The target is the epsilon subunit of DNA polymerase III, the proofreading exonuclease of bacterial DNA replication. The site spans helices, a short stretch of strand and the neighbouring loops, and it mixes hydrophobic side chains with charged ones.

Target sequence: MSEIAIAFGDIETTGLKQEDGHRIIEIAFSMWRYNCATGDKRKVGKTWVQRINPLRAIDPGAEAVHGISLASLRGQPVWEDVAPKVHKLLAMTTVFVAHNGEGFDAPFIALELIRVGYKIPNFKVFDTMLEGRAATAYGKVPNLKELCWATGVDYDTDAAHAADYDVEVMENAYWNGIQMGMFPTPGDFVSKL

The binder is a nanobody, numbered sequentially along its chain, and it starts as: QVQLVESGGGLVRTGGSLRLSCAASGSSSSFSSTKWYRQAPGLQREWIATIISPVLIQYASSVEGRFTGSRENEETVYLYLNNLEPEDTAVYYCEVFVNSEKKLYWGQGTQVTVSS

All structures and binding changes here come from computation, and none has been observed experimentally. Each mutant is built on and compared with the template, the best design so far.

We begin in CDR2 with Q58V. The binder's glutamine lies against target K124 and hydrogen-bonds to the backbone of V125. The mutation is predicted to diminish binding sharply, and no reliable pose emerges. Valine's side chain cannot make that hydrogen bond, which may explain the loss.

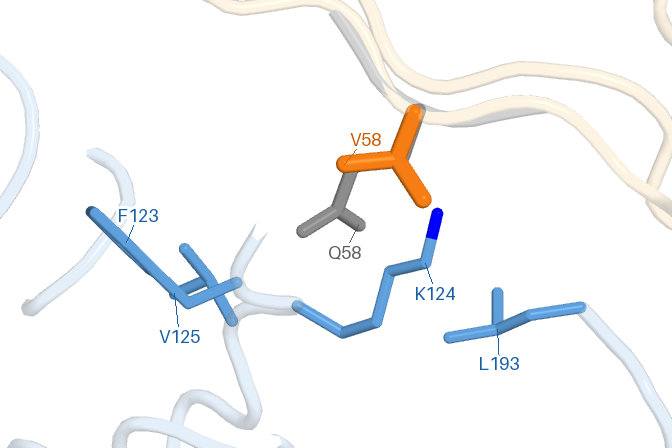
Q58V overlaid on the template's pose near target F123, K124 and V125, with the old side chain gray, the new one orange and target residues blue. Each close-up shows one of several predicted models, with close polar atoms joined by dashes; only those that persist from model to model count as bonds in the text.

Q58A trims the same glutamine, beside target K124 and V125, to a methyl group. Predicted binding again diminishes greatly, with no dependable pose. Since even alanine fares badly, lost reach and hydrogen bonding seem likelier causes than crowding by valine.

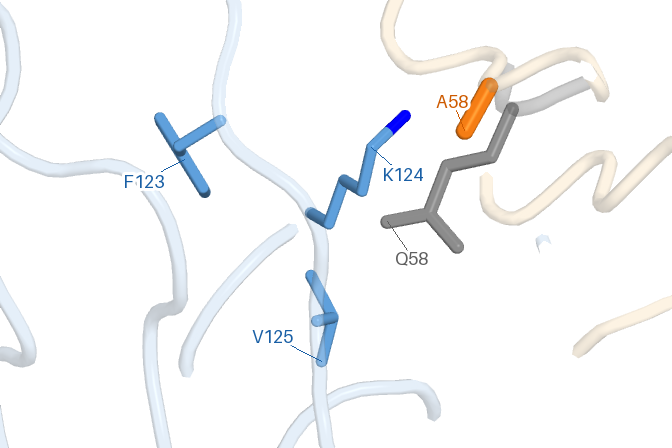
Q58A beside target F123, K124 and V125.

L56R replaces a CDR2 leucine that rests on target A106 and F123. It is predicted to diminish binding severely. The binder's placement is uncertain, but a charge probably suits this hydrophobic patch poorly.

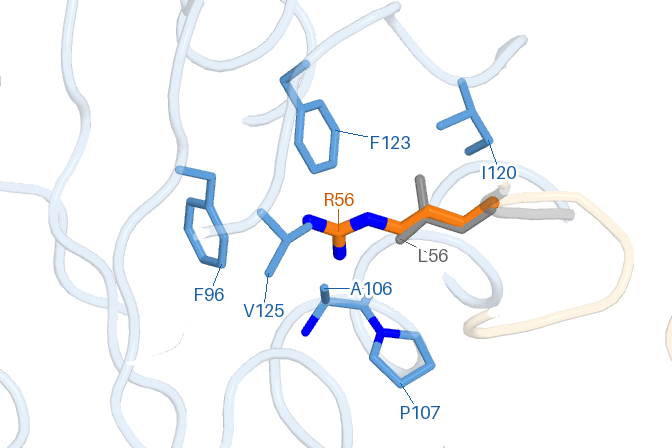
L56R overlaid on the template's pose near target A106, P107 and F123.

The next mutant combines S28D and S33T in CDR1 with V98D in CDR3. Only S33 has a steady partner, hydrogen-bonding to target E102. Together they are predicted to diminish binding. Without a trustworthy pose, a disturbed hydrogen bond cannot be told apart from the cost of added negative charge.

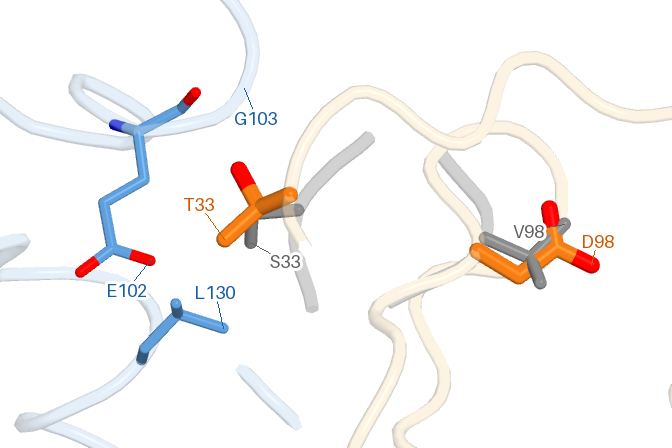
S33T and V98D with target E102, G103 and L130.

S33Y, V55L and F97I alter all three CDRs. S33 bonds to target E102, V55 touches target I114, and F97 covers target M129, L130 and V141. Modelled binding diminishes steeply, and no clear pose results. Tyrosine may be too large for serine's spot, though any of the three could be responsible.

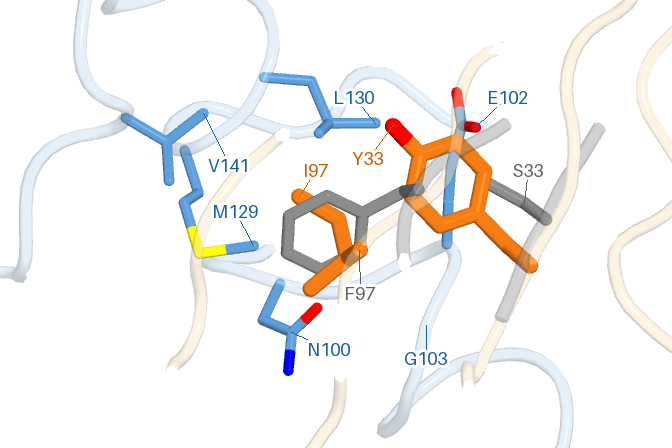
F97I and S33Y with target E102, M129, L130 and V141.

S53I changes a CDR2 serine that only grazes target P107. It is predicted to boost binding greatly. The isoleucine settles against target P107 and L111, probably burying hydrophobic helix surface that the small, polar serine leaves open. This mutant becomes the template.

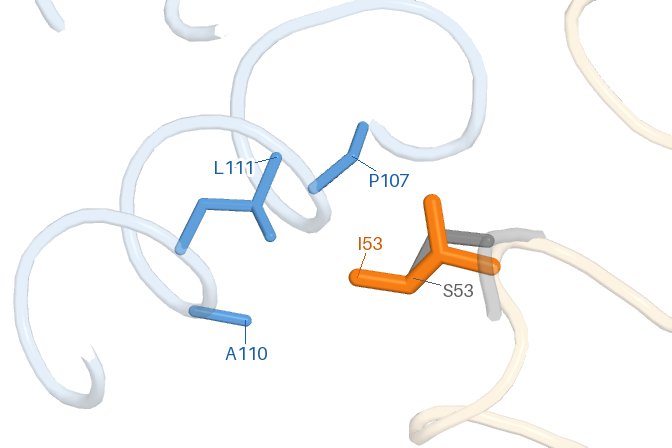
S53I beside target P107, A110 and L111.

K35Y swaps out the CDR1 lysine that forms a salt bridge with target E102. Predicted binding diminishes sharply, leaving no convincing pose. Tyrosine is neutral, so the missing charge pair is the likely cause.

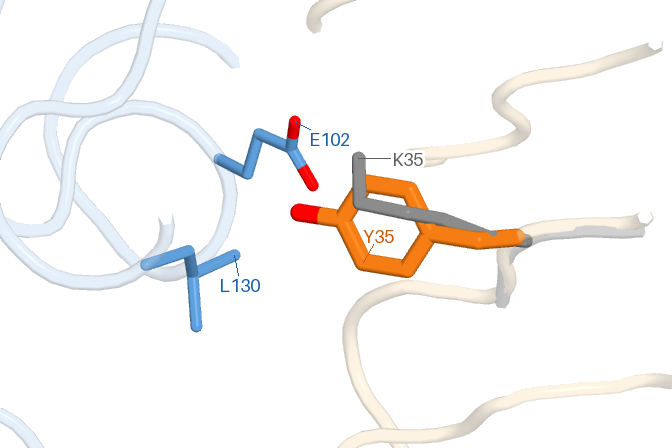
K35Y overlaid on the template's pose near target E102 and L130.

S33T returns, now with P54G in CDR2 and K103T in CDR3. S33 touches and bonds to target E102, while the other two have no lasting contacts. The set is predicted to diminish binding heavily. No firm pose shows why, though threonine might crowd the bond or glycine might loosen the loop.

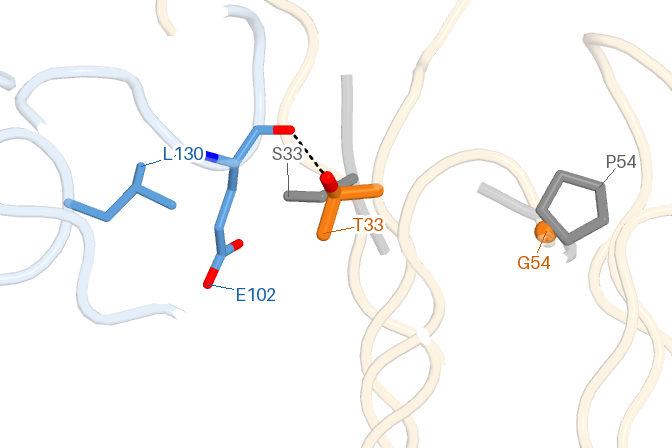
S33T and P54G with target E102 and L130.

F97H, K102I and L104S all fall in CDR3. F97 covers target M129, L130 and V141, binder K102 brushes target N100 and V141, and L104 leans on target R133. Binding is predicted to diminish greatly. Although I102 gains contact with target K140 and a backbone hydrogen bond to R133, H97 keeps only L130 and S104 scarcely reaches R133. The salt bridge from binder E74 to target K17 also disappears. Lost hydrophobic cover plausibly outweighs the gains.

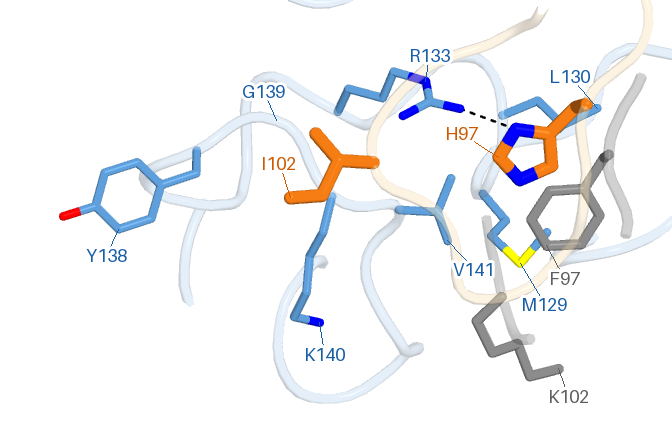
F97H and K102I with target M129, L130, R133, K140 and V141.

Next come S32I, I52L and F97L. In CDR1, S32 skims target E102 and G103. In CDR2, I52 sits against target E102, P107 and V125, while F97 has its patch around target M129. The mutant is predicted to diminish binding severely, and its pose is unresolved. All the replacements are hydrophobic, so shape may be the trouble.

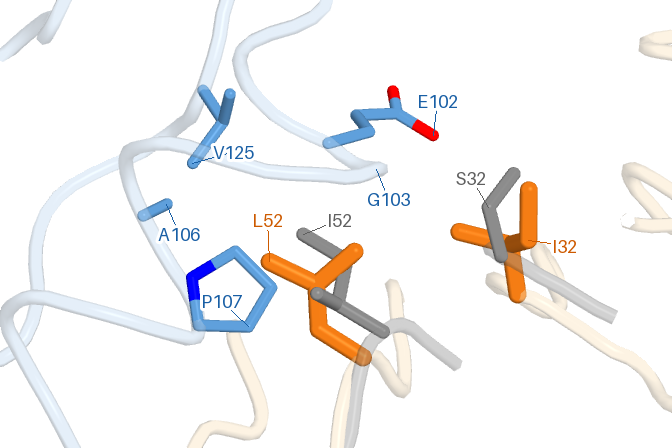
I52L and S32I with target E102, G103, P107 and V125.

S30G and F31Y in CDR1 arrive with N99S in CDR3. S30 grazes target K17, F31 has no stable contact, and N99 hydrogen-bonds to target N100. The combination is predicted to boost binding, and all three mutations enter the template.

Y31 now nestles among target K17, E19, G103, P107 and L111, hydrogen-bonding to E19 and the backbone of Q18. S99 keeps the N100 bond and adds one to the backbone of target G103, while G30 still only grazes K17. CDR2 also picks up packing against target A110, I120 and V125. The tyrosine hydroxyl plausibly anchors its ring, but the three mutations share the credit.

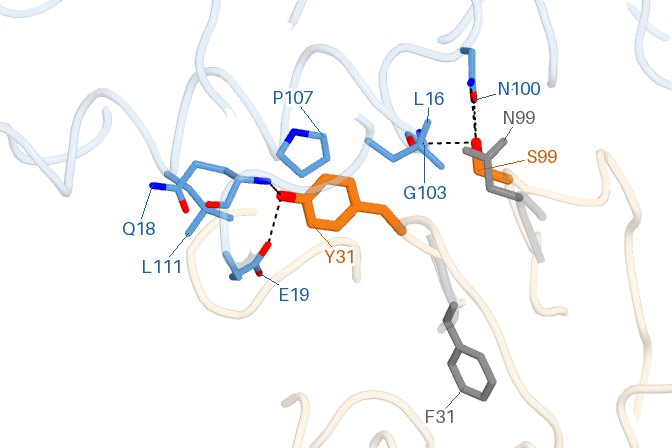
F31Y and N99S near target Q18, E19, N100 and G103, with the old binder overlaid on the new pose.

G30S and Y31F restore the original CDR1 residues near target K17, while L104F replaces the leucine on target R133. Predicted binding diminishes. Binder F104 reaches target L130 and V141 as well as R133, but F31 disengages, and a salt bridge from binder E95 to R133 is lost. This supports a role for the hydroxyl without isolating it.

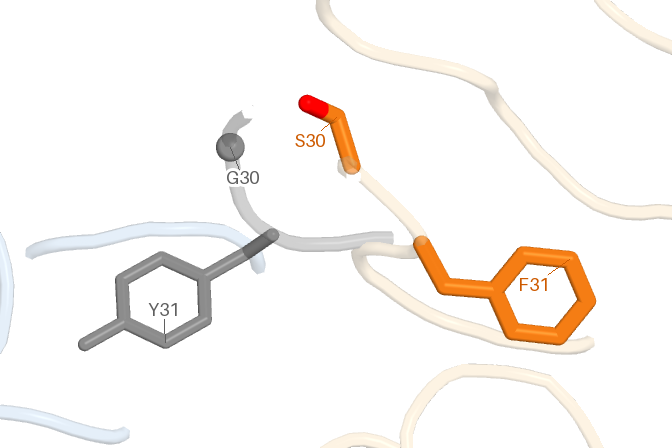
Y31F and G30S, with the old binder overlaid on the new pose and no target residue close enough to draw.

Y31W, K35Y and S99E change the residues bonded to target Q18 and E19, to E102, and to N100 and G103, respectively. They are predicted to diminish binding drastically. The nanobody adopts a different pose, with Y35 on target V44 and M92, E99 paired with target K88, and W31 unengaged. Removing several polar anchors probably undermines the original fit.

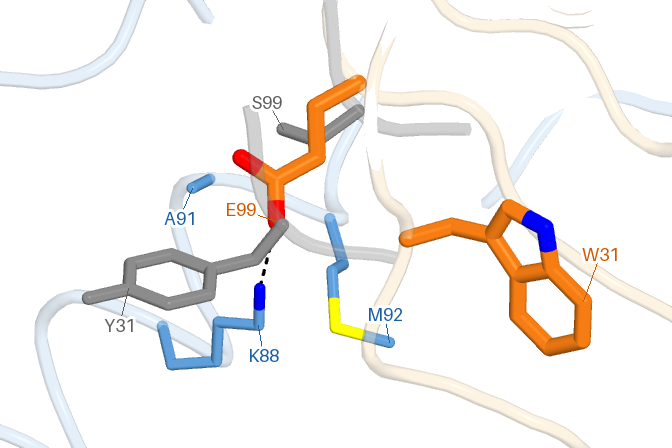
Y31W and S99E with target K88, A91 and M92, with the old binder overlaid on the new pose.

Another mutant joins S29A and Y31F to Y59W in CDR2. Y31 is bonded to target Q18 and E19, whereas S29 merely brushes target L16 and K17, and Y59 skims target K192 and L193. Computed binding diminishes greatly. None of the new residues holds a steady contact, and binder I53 loses target P107 and L111. The missing hydroxyl is again a suspect.

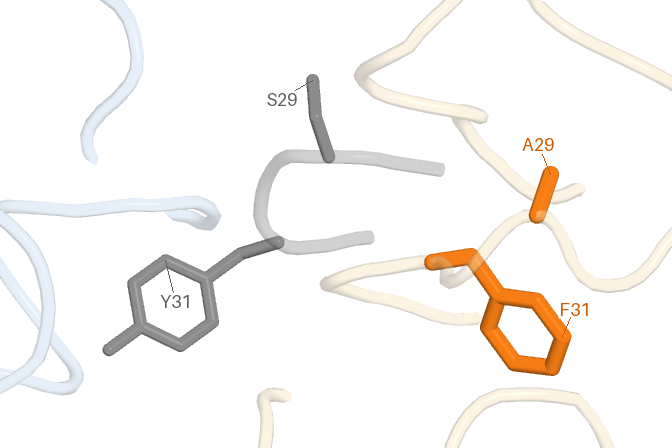
Y31F and S29A, with the old binder overlaid on the new pose and no target residue within drawing range.

Y31V, K35N and L104N replace the binder's partners for target E19, E102 and R133. This is predicted to diminish binding sharply, and no reliable pose remains. Giving up a bonded ring, a charge pair and a hydrophobic contact together is probably too costly.

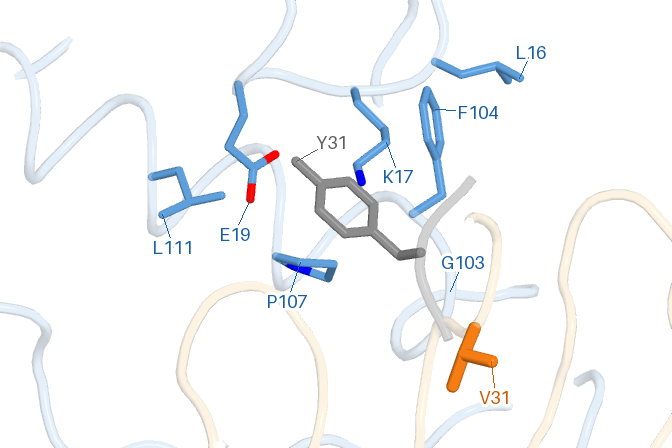
Y31V overlaid on the template's pose near target K17, E19, P107 and L111.

P54S, Q58Y and K102M follow. P54 has no regular partner, Q58 touches target V125 and bonds to its backbone, and binder K102 now rests on target M129. The trio is predicted to boost binding and is carried forward.

Y58 hydrogen-bonds to the backbone of target F123 and lies along K124 and V125. M102 spans target M129 and V141, S54 stays free, and binder S99 loses its bond to target N100. Unlike valine or alanine, tyrosine can still bond to the target's backbone, and methionine suits a hydrophobic patch. Either may contribute.

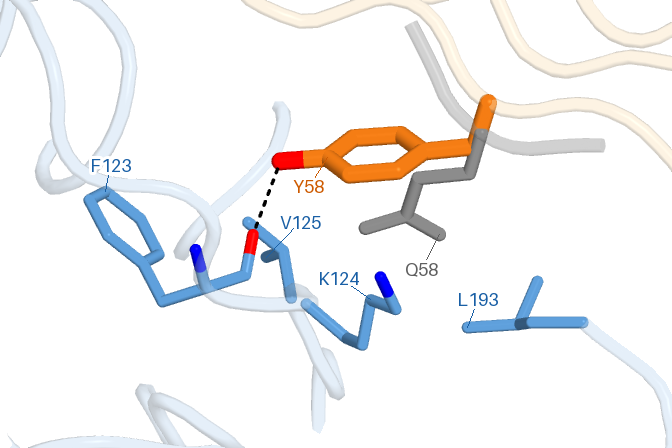
Q58Y beside target F123, K124 and V125.

F97E puts an acid in place of the ring that now contacts target G103, M129 and L130. Binding is predicted to diminish steeply. E97 bonds to the backbone of G103 but sits near target D127, and binder Y31 loses its hydrogen bonds. Charge repulsion and lost hydrophobic packing are the likely costs.

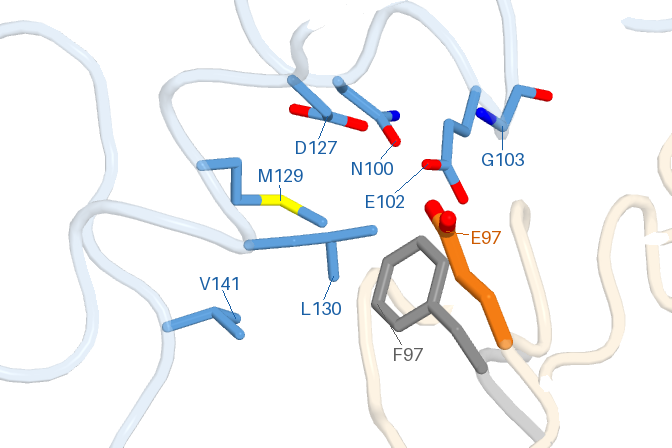
F97E with target G103, D127, M129 and L130.

G30P, L56E and Y58R change a glycine grazing target K17, a leucine on target A106, A110 and F123, and the tyrosine bonded to target F123. Predicted binding diminishes severely, with the pose left uncertain. As with L56R, a charge on the hydrophobic patch may be to blame, though the other mutations could also matter.

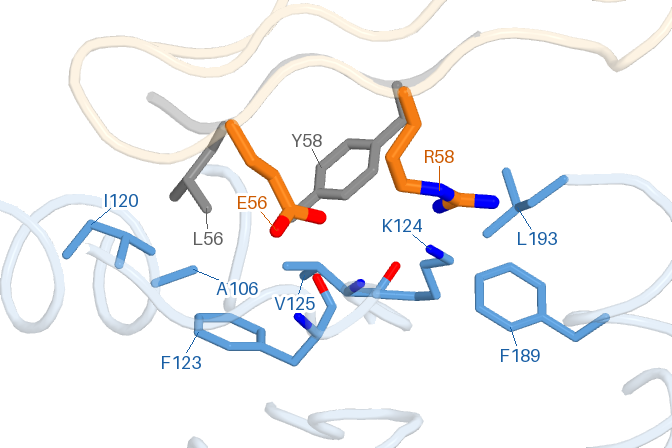
L56E and Y58R overlaid on the template's pose near target A106, F123, K124 and V125.

The best design overall carries S30G, F31Y, S53I, P54S, Q58Y, N99S and K102M, which together are predicted to boost binding greatly over the start.

Its sequence is: QVQLVESGGGLVRTGGSLRLSCAASGSSSGYSSTKWYRQAPGLQREWIATIIISVLIYYASSVEGRFTGSRENEETVYLYLNNLEPEDTAVYYCEVFVSSEMKLYWGQGTQVTVSS

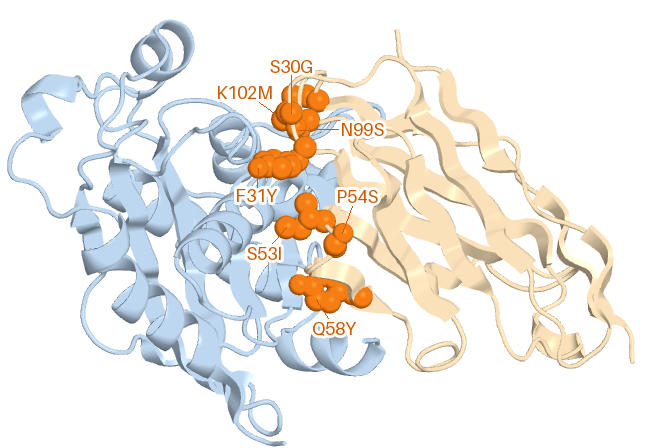
The final complex, with the target pale blue, the binder pale orange and side chains that differ from the start as orange spheres.

For this target, the predictions favor a binder that covers two hydrophobic patches. In CDR2, I52, I53, V55 and L56 supply aliphatic side chains for the surface around target A106, P107, L111, I114 and F123, and isoleucine at 53 is the one gain traced to a single mutation. In CDR3, aromatic F97 and nonpolar M102 and L104 cover target M129, L130, V141 and the side of R133.

Around those patches, the predictions favor well-placed polar groups. Tyrosine at binder position 31 bonds to target Q18 and E19, serine at 33 and lysine at 35 meet target E102, and position 58 takes a long, neutral hydrogen-bonding side chain, such as tyrosine or glutamine, that reaches the target's backbone. Binder E74 and E95 add salt bridges to target K17 and R133.

The changes to avoid in the binder are a charge at 56, an acid at 97, a short nonpolar residue at 58 and loss of the lysine at 35. Every mutant that replaces Y31, S33 or F97 is also predicted to diminish binding, although most of that evidence comes from combined mutations.